The target is the MTTase N-terminal domain of tRNA-2-methylthio-N(6)-dimethylallyladenosine synthase from Brucella suis.

Target sequence: RKVFVKTYGCQMNVYDSQRMADSLAAEGYVATDTPDDADLVLLNTCHIREKASEKLYSALGRLRKMKDARAADGKELTIGVAGCVAQAEGQEILRRAPNVDLVIGPQTYHRLPNALARVRG

Starting minibinder: SGGEEEELLREEEAMEKEFRESMKGLKKKLLEMKAQGRSKKKMRFFRKKSKQMFESMIDDVDPRSPGLKKNLKRRKKEFLKELQKIIN

Predicted structure:
């Protein structure tokens, strides 16, 4: 399985992206540089600026189209939102972007494999 | 107006400070990773995510500050070369 991590915003997100990739590597994920061949996409965000919200939802819209296209081929794409935006606004994200499969905050990244297992069923 | 100019200068100072602090912290972390014997693959991943973070910050620079944007792009390129030397 392949994971694409997109890292925005701040120094802490770089550390957290490394931590998440390490945790997922223990579960057999390999990092990829593009969402096109990823089974999991993680948007790791930490901005409260007005444009950060626009960037997040714009990216989620593009990923929705990608997820829908894969579903038509009988393939899955798991979409997650991480970072302090996920911590602060997680319920709003899930309500506005129903294509998001999980939201995970910085304090719980060690539980990312468990969260993914629940989403995949 | 003077209030708008003052606000833009504060934003520029805040952005420059964040850039400098991030470069310092990310370099320190990469040096720690190398000292711990982390693989070059993991260190290259770290550098790639650092690049993404700086690109995101630069994209947020106010259009009224084109000089700041140009300066930060140059410093990002220099910094990423520095990180690559640490990995090599």
């Amino acid at each position: 399985r392949k994971v694409f991590v997109k890292t925005y915003g701040c120094q802490m997100n770089v550390y957290d992206s490394q931590r998440m990739a390490d945790s997922l590597a223990a579960e057999g994920y390999v990092a990829t540089d593009t969402p096109d061949d990823a089974d999991l996409v993680l948007l790791n965000t930490c901005h409260i600026r007005e444009k950060a919200s626009e960037k997040l939802y714009s990216a989620l819209g593009r990923l929705r189209k990608m997820k829908d296209a894969r579903a038509a081929d009988g393939k899955e794409l798991t979409i997650g939102v991480a970072g302090c935006v996920a911590q602060a606004e997680g319920q709003e994200i899930l309500r506005r972007a129903p294509n998001v499969d999980l939201v995970i905050g910085p304090q719980t990244y060690h539980r990312l494999p468990n969260a993914l297992a629940r989403v995949r069923g | 107006s003077g209030g708008e100019e003052e606000e833009l200068l504060r934003e520029e100072e805040a952005m420059e400070k964040e850039f400098r602090e991030s470069m310092k912290g990310l370099k320190k972390k990469l040096l720690e990773m190398k000292a711990q014997g982390r693989s070059k693959k993991k260190m290259r991943f770290f550098r790639k995510k650092s690049k993404q973070m700086f690109e995101s910050m630069i994209d947020d620079v106010d259009p009224r500050s084109p000089g700041l944007k140009k300066n930060l792009k140059r410093r990002k390129k220099e910094f990423l070369k520095e990180l690559q030397k640490i990995i090599n």

All structures and outcomes here are computed predictions, not measurements.

Variant 1. What happens with isoleucine in place of the binder's Leu26, which rests against the target's Gln11, Val14 and Tyr15?

Result: It ranks lower than the starting design, which remains the reference, the best design so far. Isoleucine keeps only the Gln11 contact, and binder Gly25 loses its backbone hydrogen bond to Tyr15. Branching nearer the backbone probably fits this target helix less well.

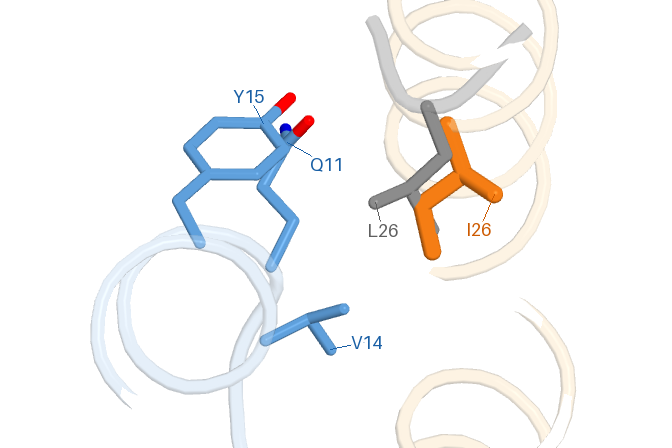
Isoleucine (orange) in place of Leu26 (gray), with target Gln11, Val14 and Tyr15 in blue. Only one of the repeated predictions is pictured each time, with dashes for its possible hydrogen bonds; the text counts only contacts that most of the models share.

Variant 2. What about aspartate in place of Ser22, tyrosine in place of Ser50 and tryptophan in place of Asp59? The originals only graze target Gln11, Val14 and Lys55, respectively.

Result: Predicted affinity falls sharply. The binder cannot be placed reliably, so contacts offer no explanation and no single substitution takes the blame.

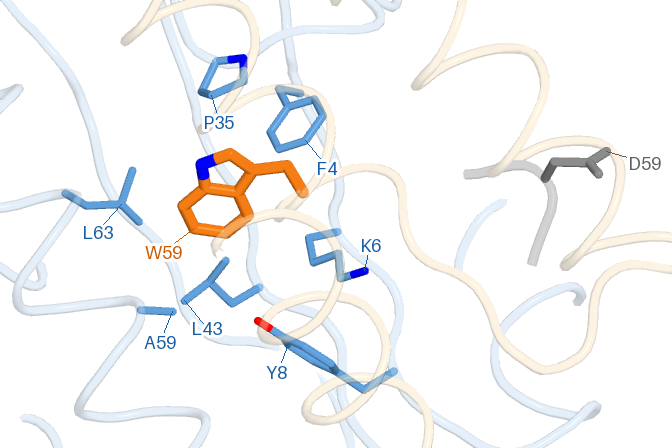
Tryptophan in place of Asp59, reference overlaid, with target residues including Phe4, Lys6 and Tyr8.

Variant 3. How does leucine fare in place of Ser56, which lies against target Tyr8?

Result: The variant ranks far lower and has no dependable pose. This site may prefer a small polar side chain, though there are no new contacts to confirm that.

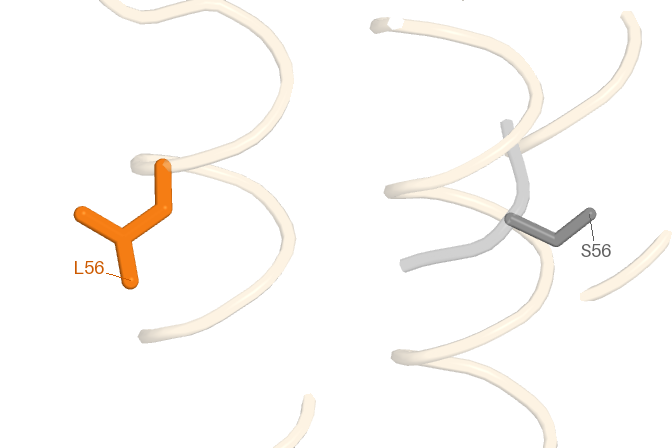
Leucine in place of Ser56, with the reference overlaid on the variant's pose.

Variant 4. What follows from glycine in place of Lys49? The lysine hydrogen-bonds to the backbone of target Val5 and touches target Thr7 and Ser17.

Result: Predicted affinity rises, and this becomes the reference. Glycine only brushes target Thr7 and Val14, while binder Gln52 takes up a hydrogen bond to the Val5 backbone. Accommodating a long, charged lysine may have cost more than its contacts repaid.

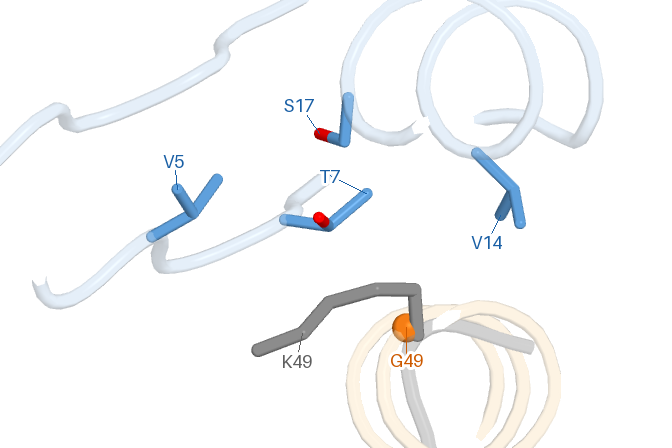
Glycine in place of Lys49, with target Val5, Thr7, Val14 and Ser17.

Variant 5. What does arginine do in place of Phe45, whose ring sits among target Val5, Ser17, Gln18, Ala21 and Ala31?

Result: It is far inferior by the score. Arginine hydrogen-bonds to Gln18 and forms a salt bridge with target Asp22, but retains close packing only with Ala21. Polar links apparently cannot replace a ring covering this largely nonpolar patch.

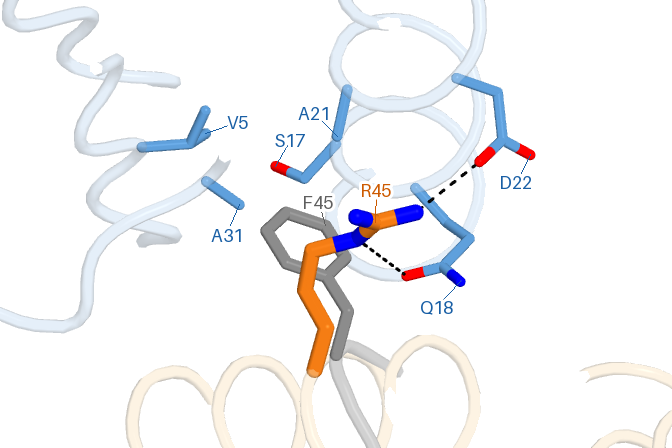
Arginine in place of Phe45, with target Val5, Ser17, Gln18, Ala21, Asp22 and Ala31.

Variant 6. What comes of serine in place of Phe45, leucine in place of Ser50 and glutamate in place of Ser56? Phe45 covers the patch just described, Ser50 skims target Val14, and Ser56 now meets target Tyr8 and hydrogen-bonds to target Lys55.

Result: Predicted affinity falls steeply, and no trustworthy pose emerges. Losing the ring is a plausible cause, but the three effects cannot be separated.

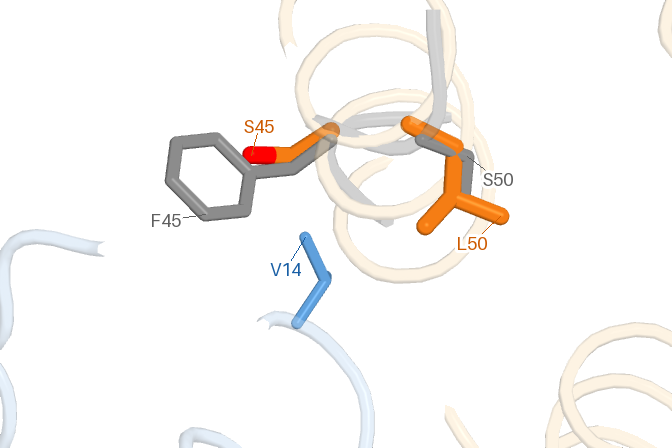
Serine in place of Phe45 and leucine in place of Ser50, reference overlaid, with target Val14.

Variant 7. How about lysine in place of Glu21, arginine in place of Lys48 and aspartate in place of Ser56? Glu21 grazes target Gln11, Lys48 forms a salt bridge with target Asp33, and Ser56 contacts target Tyr8 and Lys55.

Result: The variant ranks higher, and all three substitutions enter the reference. Lys21 stays peripheral, and Arg48 touches Asp33 without the salt bridge. Asp56 keeps Tyr8, pairs with the charge of Lys55 and hydrogen-bonds to the backbone of target Gly9. That could explain the gain, although this variant does not isolate it.

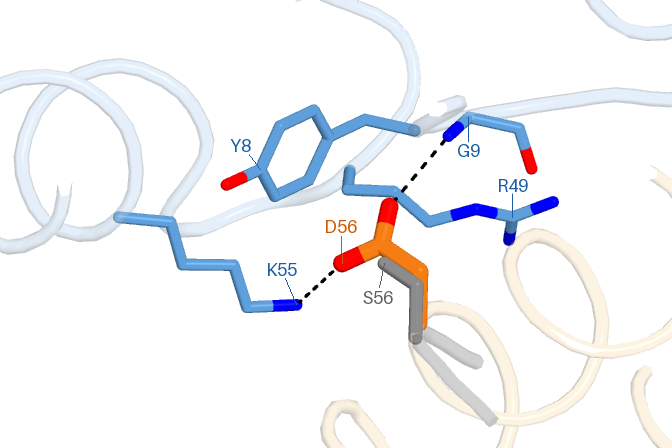
Aspartate in place of Ser56, with target Tyr8, Gly9, Arg49 and Lys55.

Variant 8. What happens with valine in place of Ser50, which scarcely reaches target Val14?

Result: The ranking is about the same, and the reference stands. Valine makes equally faint contact, so its extra nonpolar surface probably goes unused.

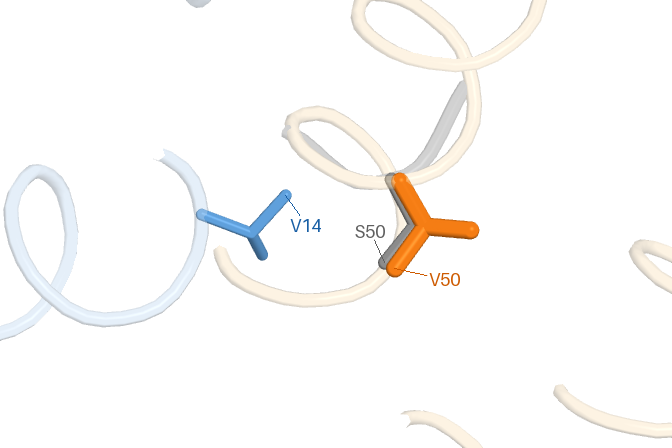
Valine in place of Ser50, with target Val14.

Variant 9. How does glutamine fare in place of Gly49, which only brushes target Thr7 and Val14?

Result: Predicted affinity rises slightly, and Gln49 joins the reference. It lies against target Val5 and Thr7 and hydrogen-bonds to the latter, while binder Gly25 and Leu26 regain contact with target Tyr15. A neutral amide may suit this strand by supplying contacts without lysine's charge.

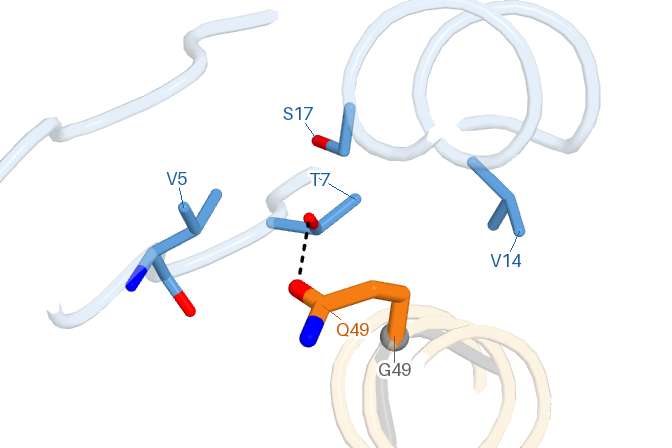
Glutamine in place of Gly49, with target Val5, Thr7, Val14 and Ser17.

Variant 10. What about aspartate in place of Gln52? The glutamine touches target Lys6 and Thr7 and hydrogen-bonds to the target backbone at Val5 and Thr7.

Result: Predicted affinity is essentially unchanged, so Gln52 stays. Aspartate gives up the Val5 bond, keeps the other contacts and adds a salt bridge to Lys6, seemingly an even trade.

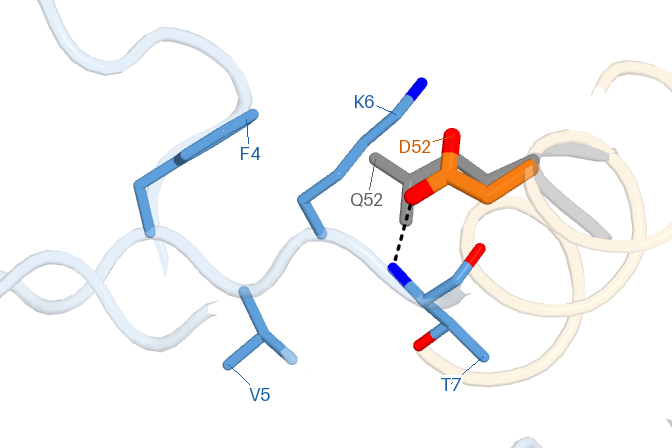
Aspartate in place of Gln52, with target Phe4, Val5, Lys6 and Thr7.

Variant 11. What follows from lysine in place of Arg48, alanine in place of Met53 and serine in place of Asp56? Arg48 touches target Asp33; Met53 covers target Gly9, Cys10 and Val14; Asp56 engages target Tyr8, Gly9 and Lys55.

Result: The combination is inferior by the score. Lys48 restores the Asp33 salt bridge, but Ser56 lacks the one to Lys55, and Ala53 exchanges methionine's packing for a backbone hydrogen bond with target Thr7. Either loss could contribute.

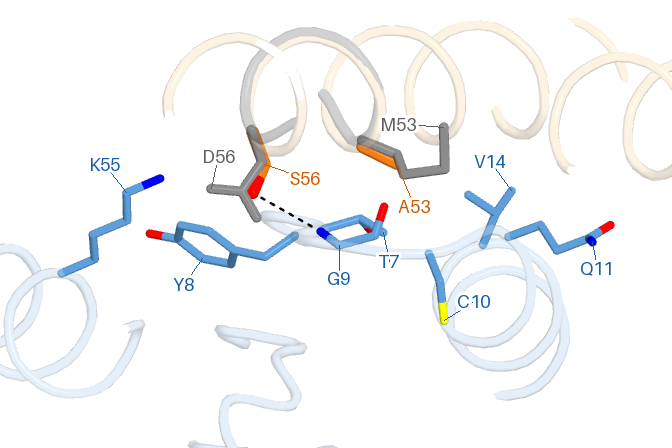
Alanine in place of Met53 and serine in place of Asp56, with target residues including Thr7, Tyr8, Gly9, Val14 and Lys55.

Variant 12. What does serine in place of Asp56 do alone, at that same site beside target Tyr8, Gly9 and Lys55?

Result: Predicted affinity falls. Serine still touches Tyr8 and hydrogen-bonds to Lys55, but the salt bridge and Gly9 bond disappear, as does binder Asp59's salt bridge to Lys55. This suggests that aspartate's charge matters and contributed to the gain in variant 7.

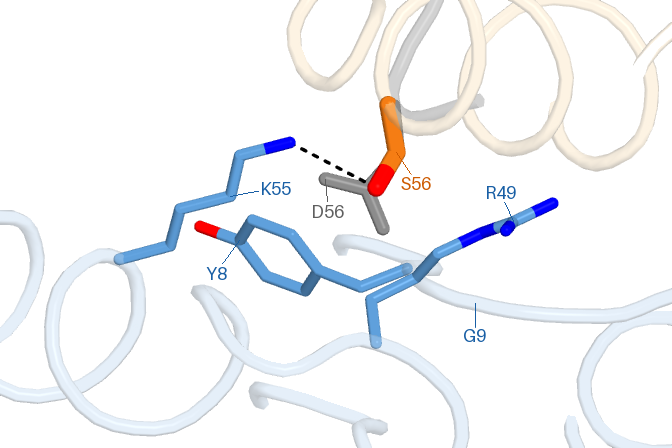
Serine in place of Asp56, with target Tyr8, Gly9, Arg49 and Lys55.

Variant 13. What comes of serine in place of Lys42, aspartate in place of Gln52 and glutamate in place of Lys85? Lys42 pairs with target Asp22, Gln52 follows the target strand from Val5 to Thr7, and Lys85 has no lasting target contact.

Result: The variant ranks about level with the reference and is not kept. Ser42 hydrogen-bonds to target Gln18, Asp52 again pairs with target Lys6, and Glu85 stays unengaged. The Lys42 salt bridge appears dispensable, at least in this combination.

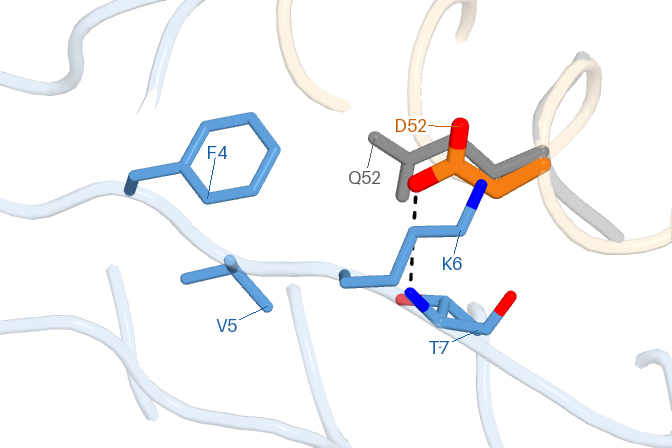
Aspartate in place of Gln52, with target Phe4, Val5, Lys6 and Thr7.

Variant 14. How does leucine fare in place of Phe45, the ring spanning target Val5, Ser17, Gln18, Ala21 and Ala31?

Result: It ranks lower. Leucine reaches only Ala31, and binder Gln49 loses its contacts with target Val5 and Thr7. Being hydrophobic seems insufficient here without the ring's breadth.

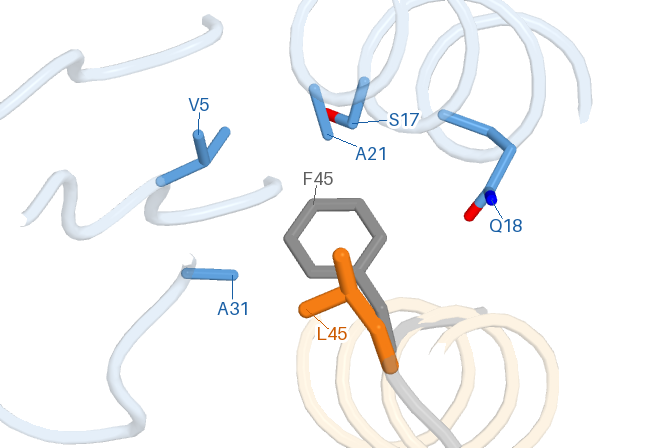
Leucine in place of Phe45, with target Val5, Ser17, Gln18, Ala21 and Ala31.

Variant 15. What happens with serine in place of Met33, which lightly touches target Gln18?

Result: Predicted affinity hardly moves, and the reference is retained. Serine has no consistent target contact, suggesting that methionine's light touch adds little.

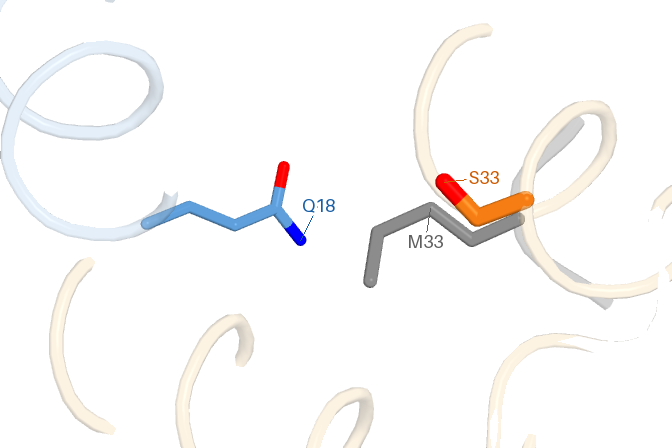
Serine in place of Met33, with target Gln18.

Variant 16. What about tyrosine in place of Lys41, asparagine in place of Arg48 and phenylalanine in place of Asp56? Lys41 grazes target Val30, Arg48 rests on target Asp33, and Asp56 engages target Tyr8, Gly9 and Lys55.

Result: By the score, this variant is inferior. Tyr41 settles against Val30 and hydrogen-bonds to the backbone of target Ala31, while Asn48 hardly reaches Asp33. Phe56 touches aspartate's former partners without its hydrogen bonds or salt bridge. That loss may outweigh the added packing, though the effects are not separated.

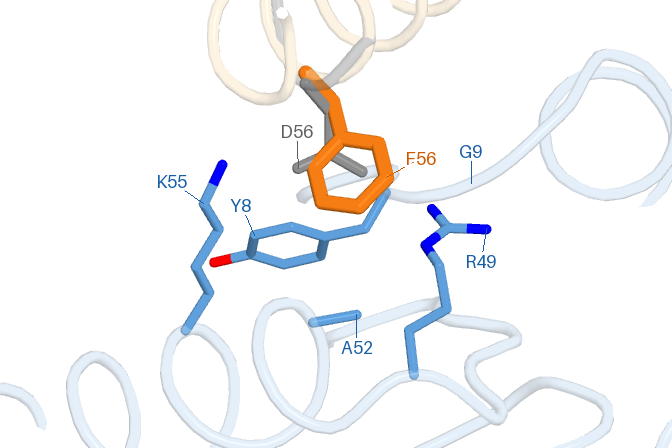
Phenylalanine in place of Asp56, with target Tyr8, Gly9, Arg49, Ala52 and Lys55.

Variant 17. What does serine do in place of Met53, which lies across target Gly9, Cys10 and Val14?

Result: Predicted affinity probably falls, and Met53 stays. Serine hydrogen-bonds to the Gly9 backbone but loses the packing. As with alanine, a short side chain may leave this surface poorly covered.

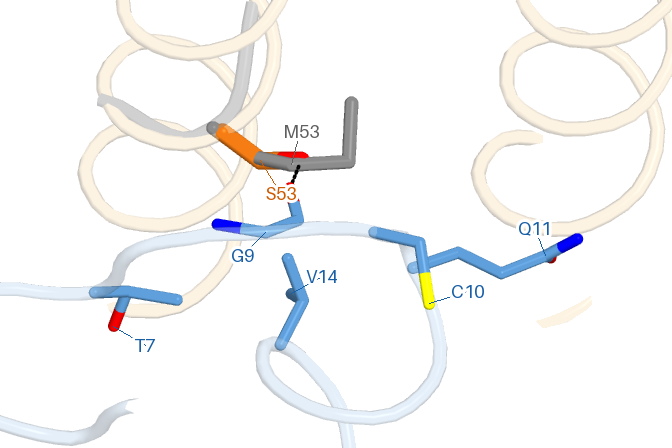
Serine in place of Met53, with target Thr7, Gly9, Cys10, Gln11 and Val14.

Variant 18. How about tyrosine in place of Glu18, which forms a salt bridge with target Arg49?

Result: The ranking is much the same, so Glu18 stays. Tyrosine only skims target Gly9, Cys10, Gln11 and Arg49. The salt bridge may be worth little, or gains elsewhere, such as binder Arg48 pairing with target Asp33, may compensate.

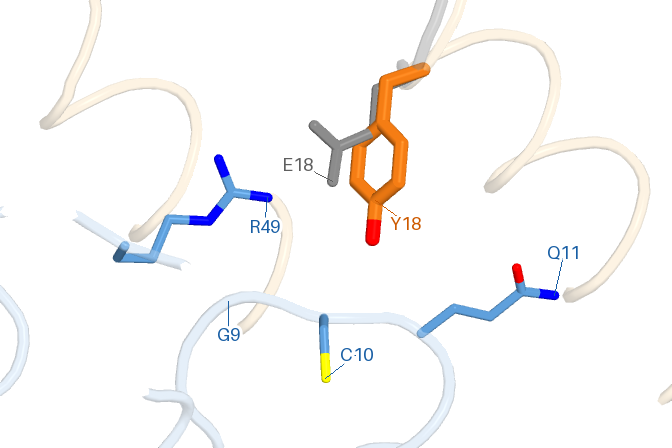
Tyrosine in place of Glu18, with target Gly9, Cys10, Gln11 and Arg49.

The best design overall is variant 9, which ranks far higher than the start and has a confidently predicted interface. It carries lysine in place of Glu21, arginine in place of Lys48, glutamine in place of Lys49 and aspartate in place of Ser56.

Final sequence: SGGEEEELLREEEAMEKEFRKSMKGLKKKLLEMKAQGRSKKKMRFFRRQSKQMFEDMIDDVDPRSPGLKKNLKRRKKEFLKELQKIIN

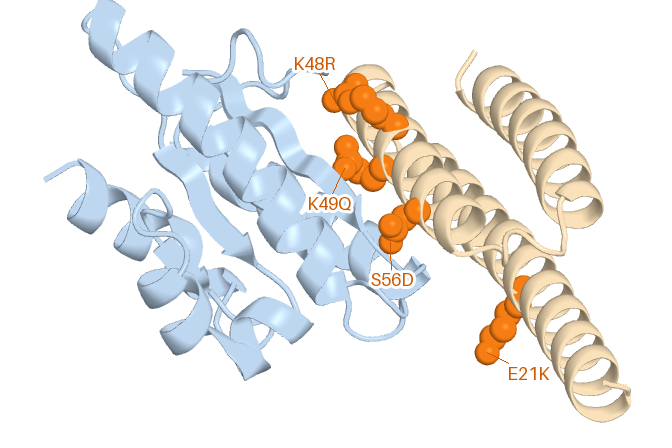
The final complex, with the target pale blue, the binder pale orange and side chains that differ from the start as orange spheres.

For this target, the predictions favor a well-fitted nonpolar patch, carried mostly by the binder's second helix. They prefer phenylalanine at binder position 45 to span target Val5, Ala21 and Ala31, and probably a long hydrophobic side chain such as methionine at 53 to cover target Gly9, Cys10 and Val14. On the first helix, leucine at 26 reaches target Val14 and Tyr15 where isoleucine does not.

Around that patch, they favor aspartate at binder position 56, facing target Lys55 and the Gly9 backbone, and an uncharged residue at 49, with glutamine slightly ahead of glycine. Either glutamine or aspartate at 52 serves along the target strand, and the single substitutions tried at 18, 33 and 50 make little difference. The predictions argue against lysine at 49, serine or a bulky nonpolar residue at 56, and giving up the ring at 45, even in exchange for a new salt bridge.